Researcher: The target is the bacterial damage-inducible protein DinB: MKHYFKDLYNYHHATNQAIVKLLMDYQHLVTERSLGLISHSINAHQIWNARINGTQPFGVFETHSLENISKFDTANYHSTIEIIDSTNLEKVIEYNNSKGEPFSNAVADILFHISNHHSHHRGQLISDLKSSGIPSIVTDYIFYKRKPIAL

The starting design is a helical minibinder of 84 residues: STPEDRMALYLMDVLDDPPVALYISEQGSARAERLFRQMRATKRQIEAEQRKGNGIGSPPVQKLFRKLLRLFRMLQAELKRLSQ

The two are predicted to dock like this:
């Protein structure tokens, strides 16, 4: 299970970096929606890692420069790899909902959620980039894992 | 579309996101909670207008986008005050 999560987060890190490079190449077309969405995905990832580690969280609505998005994605990746390596994935993390009611999740479920959350908002982001005239890139996980067969 | 429209669409994308709701509740501010609830209510009004066939450029949706952005500025100011 730990090996699978590491490989999954290798995918998200590579994909986020490719998207940031694309946005830098076309930054005059990048909208407030696109910048907000990628910043939000980075913030949400950092906030979950901060809950696991007991460290200071980002603001959920904080908007970052493209350079800082690349930097924070890399920091999130390394923090998540460290969590996977050093934590029992069945360890329970406690938090409260909007009504102040306490809830908990295992680290494994949080890692799955962060991955799903990246994919969810990435779908919205790709749609906005297309409508903005920015060229598409392939972001599908299965294509990241795809191995060519020799002719 | 305008930068304001794209910001409003971003808020439409994230307001029902559970990590956002959790973050707001953790700040311990009744004012932040009220503003956030008003923003989500405004999102539902925008969705209702869209179901009627009123697009992003229509007067009723544009009025609601301006309300959403005003509430967002107030929420951001409150979150900044809490971080002092």
């Amino acid at each position: 299970m730990k090996h699978y999560f590491k490989d999954l987060y290798n995918y998200h890190h590579a994909t986020n970096q490719a998207i940031v490079k694309l946005l830098m190449d076309y930054q005059h077309l990048v909208t407030e929606r696109s910048l907000g969405l990628i910043s939000h995905s980075i913030n949400a990832h950092q906030i979950w890692n901060a809950r696991i580690n007991g460290t200071q969280p980002f603001g959920v609505f904080e908007t970052h420069s493209l350079e800082n998005i690349s930097k924070f994605d890399t920091a999130n990746y390394h923090s998540t790899i460290e969590i996977i390596d050093s934590t029992n994935l069945e360890k329970v993390i406690e938090y409260n909902n909007s009504k102040g009611e306490p809830f908990s999740n295992a680290v494994a479920d949080i890692l799955f959620h962060i991955s799903n959350h990246h994919s969810h908002h990435r779908g919205q982001l790709i749609s906005d980039l297309k409508s903005s005239g920015i060229p598409s890139i392939v972001t599908d996980y299965i294509f990241y894992k795809r191995k060519p067969i020799a002719l | 579309s305008t930068p304001e429209d794209r910001m409003a669409l971003y808020l439409m994308d994230v307001l029902d996101d559970p990590p956002v709701a959790l973050y707001i509740s953790e700040q311990g501010s009744a004012r932040a909670e009220r503003l956030f609830r008003q923003m989500r209510a405004t999102k539902r009004q925008i969705e209702a207008e869209q179901r009627k066939g009123n697009g992003i450029g229509s007067p009723p949706v544009q009025k609601l986008f301006r309300k959403l952005l005003r509430l967002f500025r107030m929420l951001q100011a409150e979150l900044k005050r809490l971080s002092q």

How does it sit?

Modeller: Its first helix lies along the target's Arg33, Gly36, Leu37 and His40. In the following loop, binder Asp17 hydrogen-bonds to target His40, His117 and His121. The second helix covers the target's Ile47, Trp48, Arg51 and Val60, while the fourth leans on its Phe61. These structures, and every change in binding we discuss, are computed rather than measured.

Researcher: Each trial is compared with the best design so far, the parent sequence. Would binder Tyr10 to Asn make a stronger or a weaker candidate?

Modeller: Much weaker, the prediction suggests. Tyr10 rests against target Arg33, Gly36 and Leu37, whereas the Asn variant cannot be placed reliably. Glycine leaves room on a helix surface for a broad ring, and a small polar amide probably cannot fill it.

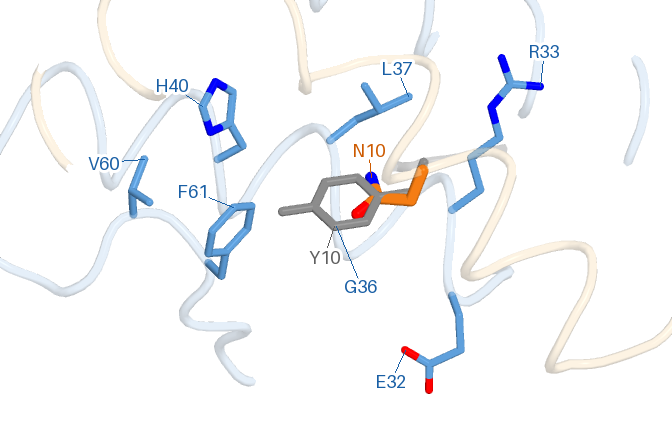
Tyr10 to Asn near target Arg33, Gly36 and Leu37, with the old side chain gray, the new one orange and target residues blue. Here and below, any dashes link polar atoms that lie close in one sampled model; the discussion ignores those that don't recur across predictions.

Researcher: Does the Arg6 to Glu variant bind more tightly than the parent sequence?

Modeller: Yes, more tightly in the prediction, so Glu6 is carried forward. Arg6 touches target Thr31 and Arg33 and forms a salt bridge with Asp128. Glu6 keeps Thr31, gives up the others, and lies against target Glu32, hydrogen-bonding to its backbone. That bond, and removing a positive charge beside target Arg33, may outweigh the lost bridge. Elsewhere, binder Met7 leaves Glu32, and binder Ser25 bonds to the backbone of target Ser98.

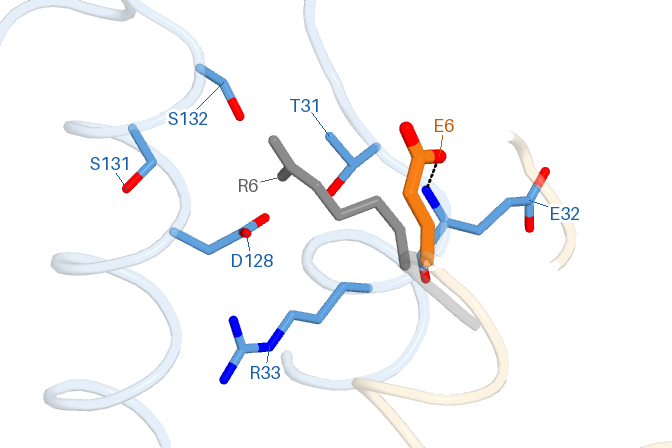
Arg6 to Glu, with target Thr31, Glu32, Arg33 and Asp128.

Researcher: Would the Asp13 to Tyr variant outcompete the parent sequence?

Modeller: No, it is predicted to lose. Asp13 forms a salt bridge with target Arg33 and touches Leu37 and Gln124. Tyr13 contacts all of these and hydrogen-bonds to target Asp128, but cannot supply the charge. Binder Glu6 pairs with Arg33 instead, abandoning its backbone bond. The new contacts apparently don't repay those losses.

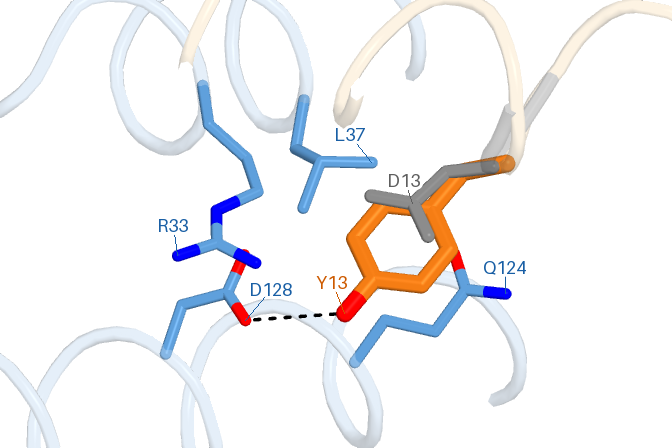
Asp13 to Tyr, with target Arg33, Leu37, Gln124 and Asp128.

Researcher: Does the binder do better with Tyr10 to Phe, Val14 to Ile and its own Glu33 to Arg?

Modeller: Yes, predicted binding is better, and all three join the parent sequence. Phe10 keeps the tyrosine's contacts and adds target His40. The larger Ile14 still touches His40 and now reaches target Phe61. Binder Arg33 hydrogen-bonds to target Ser98, as the glutamate does. Fuller nonpolar packing is a plausible explanation, but no single substitution can take the credit.

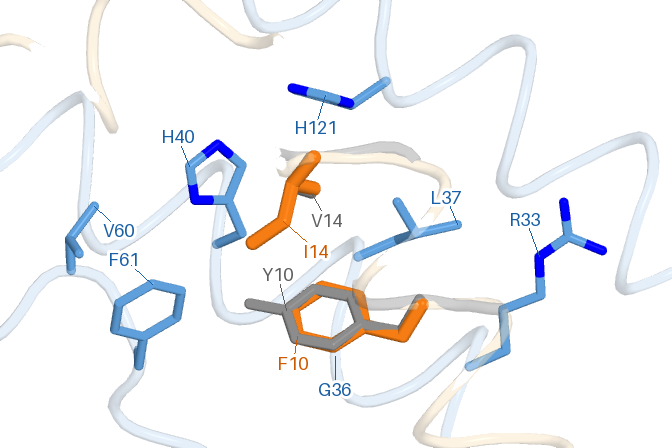
Tyr10 to Phe and Val14 to Ile, with target Gly36, Leu37, His40 and Phe61.

Researcher: How does binding shift, if at all, with Leu9 to Phe, Asp17 to His and binder Arg33 to Lys?

Modeller: It shifts sharply downward in the prediction, leaving no dependable arrangement to inspect. In the parent sequence, Leu9 touches target Arg33, Asp17 bonds to the target histidines, and binder Arg33 bonds to target Ser98. Putting a bulkier ring without a negative charge among those histidines is a reasonable suspect, though the other substitutions could contribute.

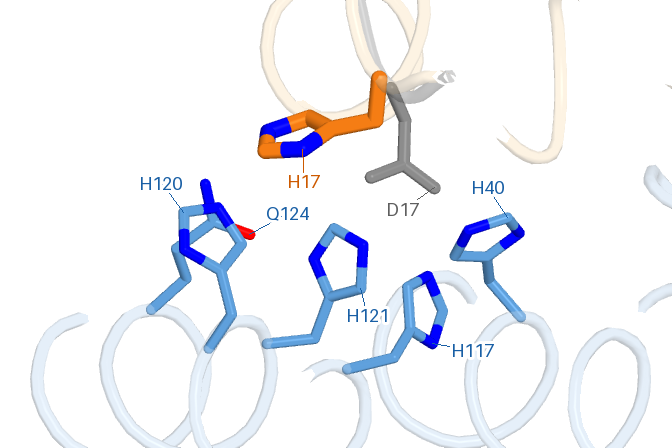
Asp17 to His, with target His40, His117 and His121.

Researcher: If Glu6 to Gln, Tyr23 to Phe and Pro60 to Lys went into the binder, would the complex be more or less stable?

Modeller: Less stable, as modelled. Gln6 hydrogen-bonds to target Thr31 in place of the Glu32 backbone, and also touches target Arg33. Phe23 keeps the tyrosine's contacts with target Ile47, Gly59 and Val60. Binder position 60 has no lasting contact as either Pro or Lys. The change at position 6 is the most visible, but losing a hydroxyl or a rigid proline could also matter.

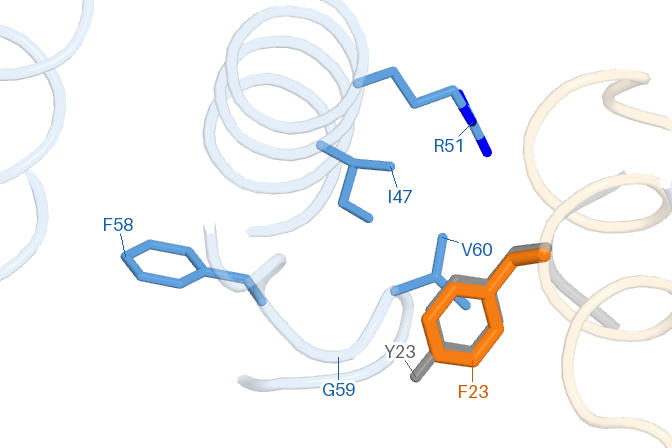
Tyr23 to Phe, with target Ile47, Gly59 and Val60.

Researcher: Would Phe10 to Val make a stronger or a weaker candidate?

Modeller: A far weaker one, by prediction. Val10 still touches target Arg33 and Gly36, but falls short of Leu37 and His40, which the ring reaches. Binder Pro19 also loses target His117. Being hydrophobic seems insufficient here: the side chain probably needs the breadth to span this patch.

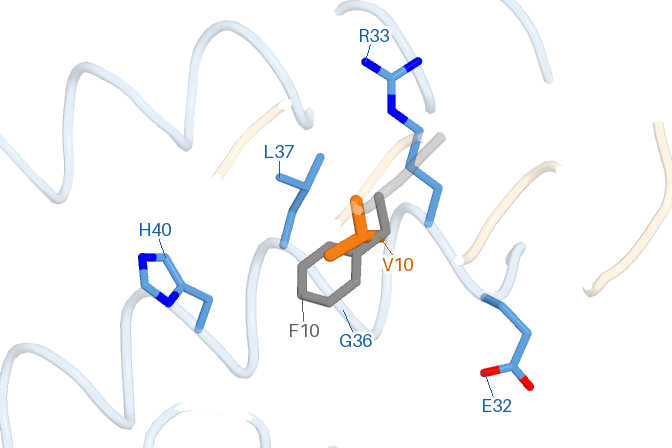
Phe10 to Val, with target Arg33, Gly36, Leu37 and His40.

Researcher: Does the Asp13 to Gln variant bind more tightly than the parent sequence?

Modeller: No, it is expected to bind much less tightly. Gln13 remains against target Arg33, Leu37 and Gln124, but the salt bridge disappears, as does binder Glu6's backbone bond. A neutral amide can occupy the space without balancing the arginine's charge, which likely explains the drop.

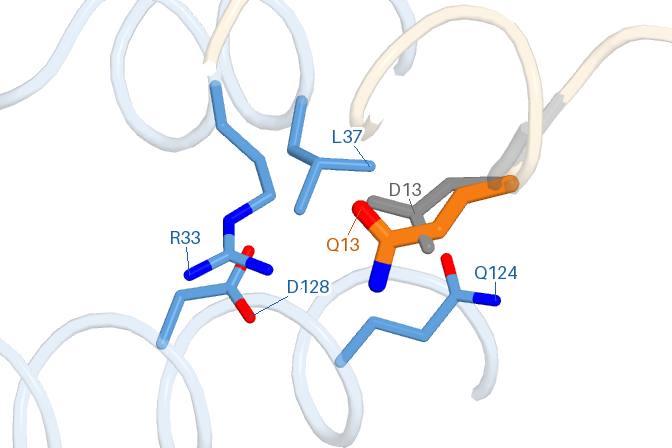
Asp13 to Gln, with target Arg33, Leu37 and Gln124.

Researcher: Would Asp13 to Ile let the binder outcompete the parent sequence?

Modeller: No, it would lose heavily, according to the prediction. Ile13 touches target Arg33 and Leu37 but loses Gln124 and the salt bridge. Binder Glu6 again trades its backbone bond for Arg33, this time coming close to the like-charged target Asp128. With aromatic, polar and aliphatic replacements all faring worse, the aspartate's charge looks important.

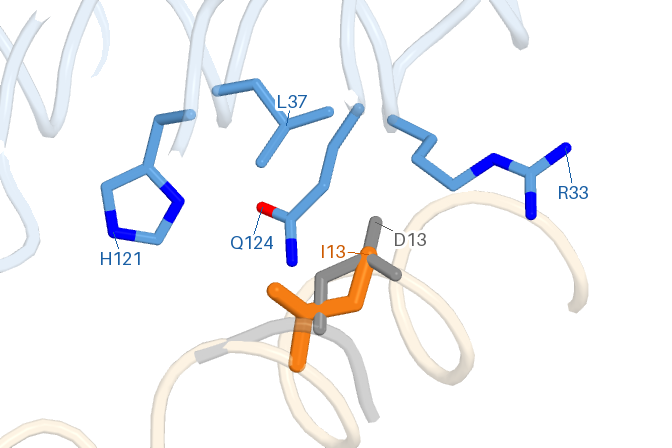
Asp13 to Ile, with target Arg33, Leu37 and Gln124.

Researcher: Does the binder bind better with Leu22 to Asn?

Modeller: No, predicted binding is far worse. Leu22 nestles against target Trp48, Arg51 and Tyr95, while Asn22 only grazes Trp48 and Arg51. Its neighbours suffer too: binder Pro19 loses target His113, Tyr23 loses target Ile47, and Ser25 loses its bond to target Ser98. A polar amide probably suits these aromatic surroundings poorly and unsettles the second helix.

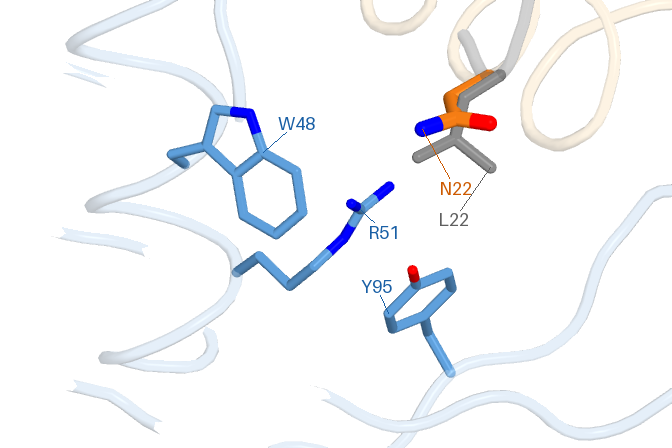
Leu22 to Asn, with target Trp48, Arg51 and Tyr95.

Researcher: How does binding shift with Leu22 to Met, Tyr23 to Ile and Phe72 to Tyr?

Modeller: The modelled shift is downward. Met22 keeps target Trp48 and Arg51 but misses Tyr95. Ile23 keeps target Ile47 and Val60 but misses Gly59. Tyr72 sits on target Phe61, as the phenylalanine does. Thinner packing along the second helix may be responsible, though the three effects cannot be separated.

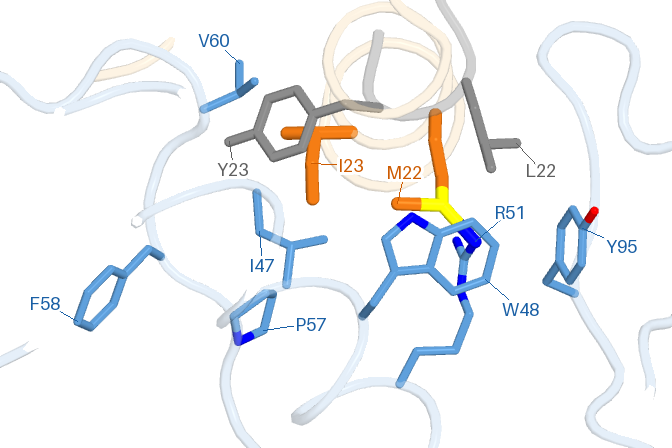
Tyr23 to Ile and Leu22 to Met, with target Ile47, Trp48, Arg51, Val60 and Tyr95.

Researcher: With Phe10 to Pro, would the complex be more or less stable?

Modeller: Much less stable in the prediction, with no trustworthy placement of the binder. Proline removes the ring that covers target Arg33, Gly36, Leu37 and His40. It also lacks the backbone hydrogen needed for helical bonding, so it may distort the first helix.

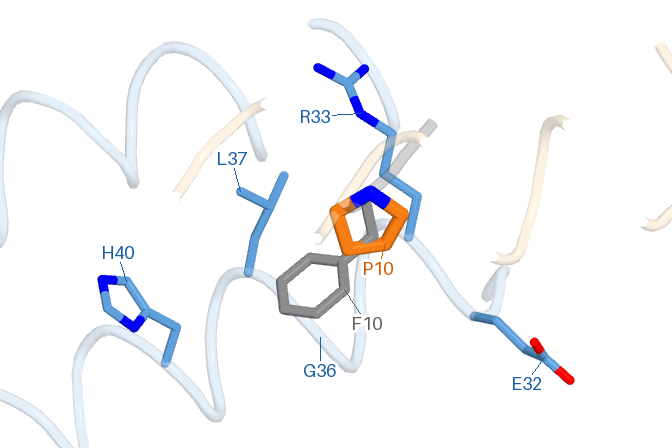
Phe10 to Pro, with target Arg33, Gly36, Leu37 and His40.

Researcher: Would Leu22 to Ile make a stronger or a weaker candidate?

Modeller: Neither; it is predicted to be about equivalent, and the parent sequence keeps Leu22. Ile22 retains target Tyr95 but loses Trp48 and Arg51, so the contacts alone don't explain the tie. Set beside Asn, it suggests that a hydrophobic side chain of this size matters more than exactly which neighbours it touches.

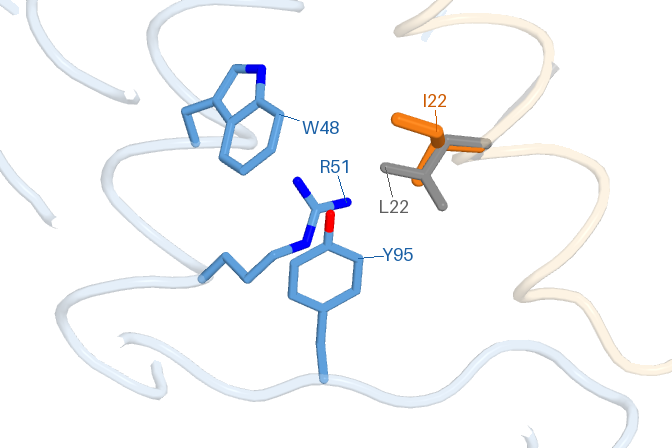
Leu22 to Ile, with target Trp48, Arg51 and Tyr95.

Researcher: Does the Glu26 to Gln variant bind more tightly than the parent sequence?

Modeller: No, less tightly, as computed. Glu26 forms a salt bridge with target Arg51, and Gln26 reduces this to a hydrogen bond. The side chains have nearly the same shape, so the missing charge is the likely cost.

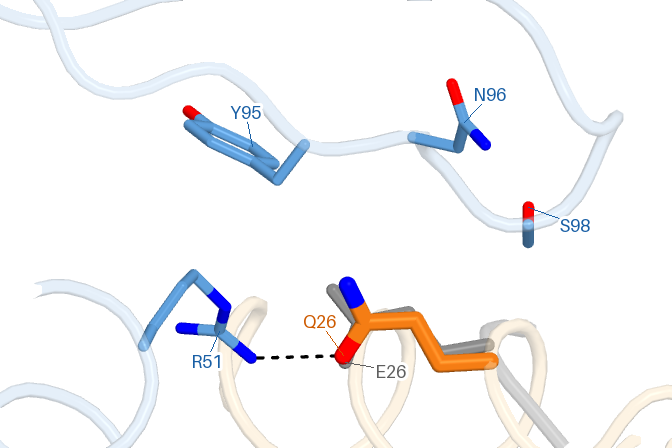
Glu26 to Gln, with target Arg51 and Tyr95.

Researcher: Would the Asp17 to Asn variant outcompete the parent sequence?

Modeller: No, the prediction puts it far behind. Yet Asn17 hydrogen-bonds to target His40, His117 and His121 just as Asp17 does, so its partners don't explain the loss. A charged carboxylate may accept stronger bonds from histidines than an amide can. Farther away, binder Glu6 loses its backbone bond and approaches the like-charged target Asp128.

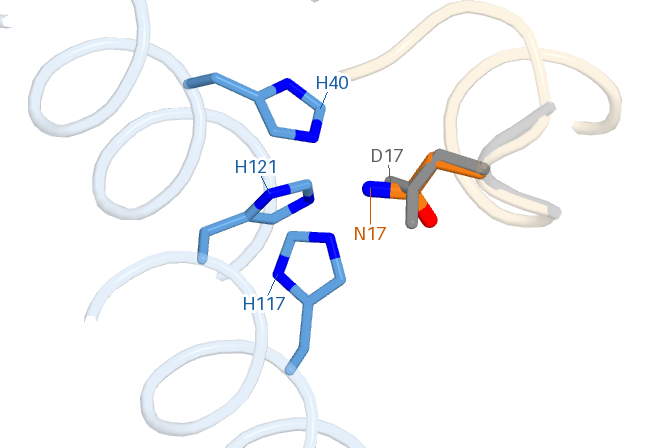
Asp17 to Asn, with target His40, His117 and His121.

Researcher: Does the binder bind better with Ile14 to Met, Asp17 to Ile and Glu26 to Asp?

Modeller: No, it is predicted to be far worse, and its position on the target becomes uncertain. The substitutions alter the packing on target His40 and Phe61, remove the carboxylate facing the histidines, and shorten the partner of target Arg51. Isoleucine's side chain cannot hydrogen-bond, and the Asn result makes position 17 a likely contributor, but it isn't isolated here.

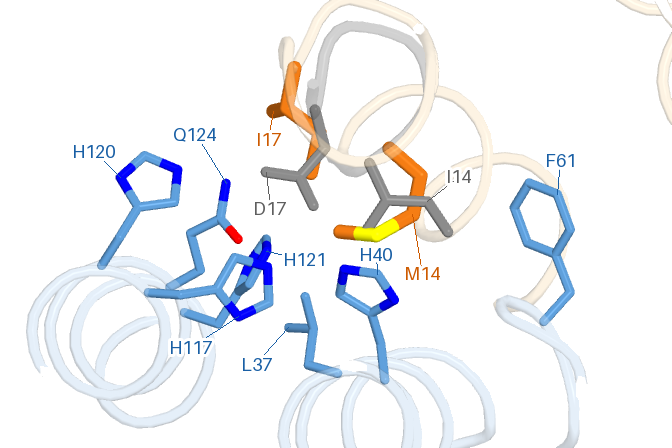
Ile14 to Met and Asp17 to Ile, with target His40, Phe61, His117 and His121.

Researcher: How does binding shift with Pro19 to Asp?

Modeller: It shifts upward in the prediction, and Asp19 is kept. Pro19 simply rests against target His113 and His117. Asp19 hydrogen-bonds to both and to target Trp48, while lying against Trp48 and His113. Binder Asp13 also gains a backbone bond to target Gln124. The carboxylate probably satisfies ring NH groups that proline can only cover.

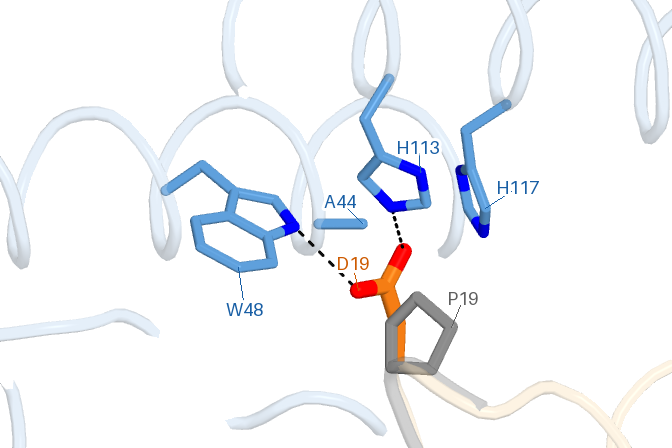
Pro19 to Asp, with target Trp48, His113 and His117.

Researcher: Which design is best overall?

Modeller: That one, with Arg6 to Glu, Tyr10 to Phe, Val14 to Ile, Pro19 to Asp and Glu33 to Arg. It is predicted to bind far better than the starting design, with a confidently modelled interface.

Its sequence is: STPEDEMALFLMDILDDPDVALYISEQGSARARRLFRQMRATKRQIEAEQRKGNGIGSPPVQKLFRKLLRLFRMLQAELKRLSQ

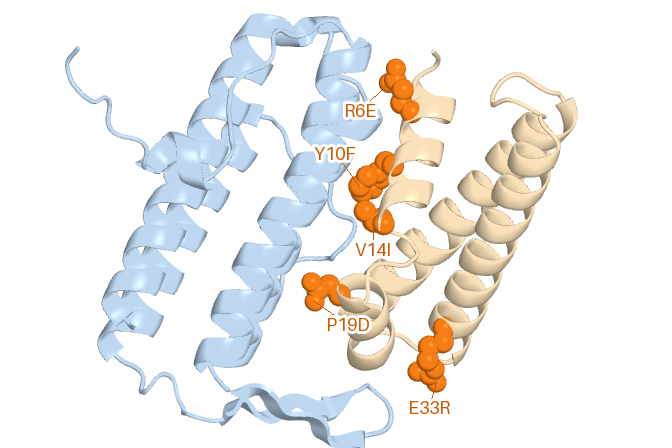
The whole final complex, with the target pale blue, the binder pale orange and side chains that differ from the start as orange spheres.

Researcher: What does this target want from a binder?

Modeller: The predictions favor well-placed acids around a hydrophobic centre. Binder Asp17 and Asp19 face the target's histidines, Asp13 pairs with its Arg33, Glu26 pairs with its Arg51, and Glu6 bonds to its Glu32 backbone.

For packing, they favor an aromatic ring at binder position 10, over target Gly36 and Leu37, and Leu or Ile at position 22, beside target Tyr95. The best design also sets Tyr23 against the target's Ile47 and Val60, and Ile14, Val20, Phe72, Leu75 and Leu79 around its Phe61, though none of these is varied alone.

They disfavor smaller side chains or proline at binder position 10, a small polar residue at 22, and removing the charge at 13, 17 or 26, even with an amide that touches the same partners.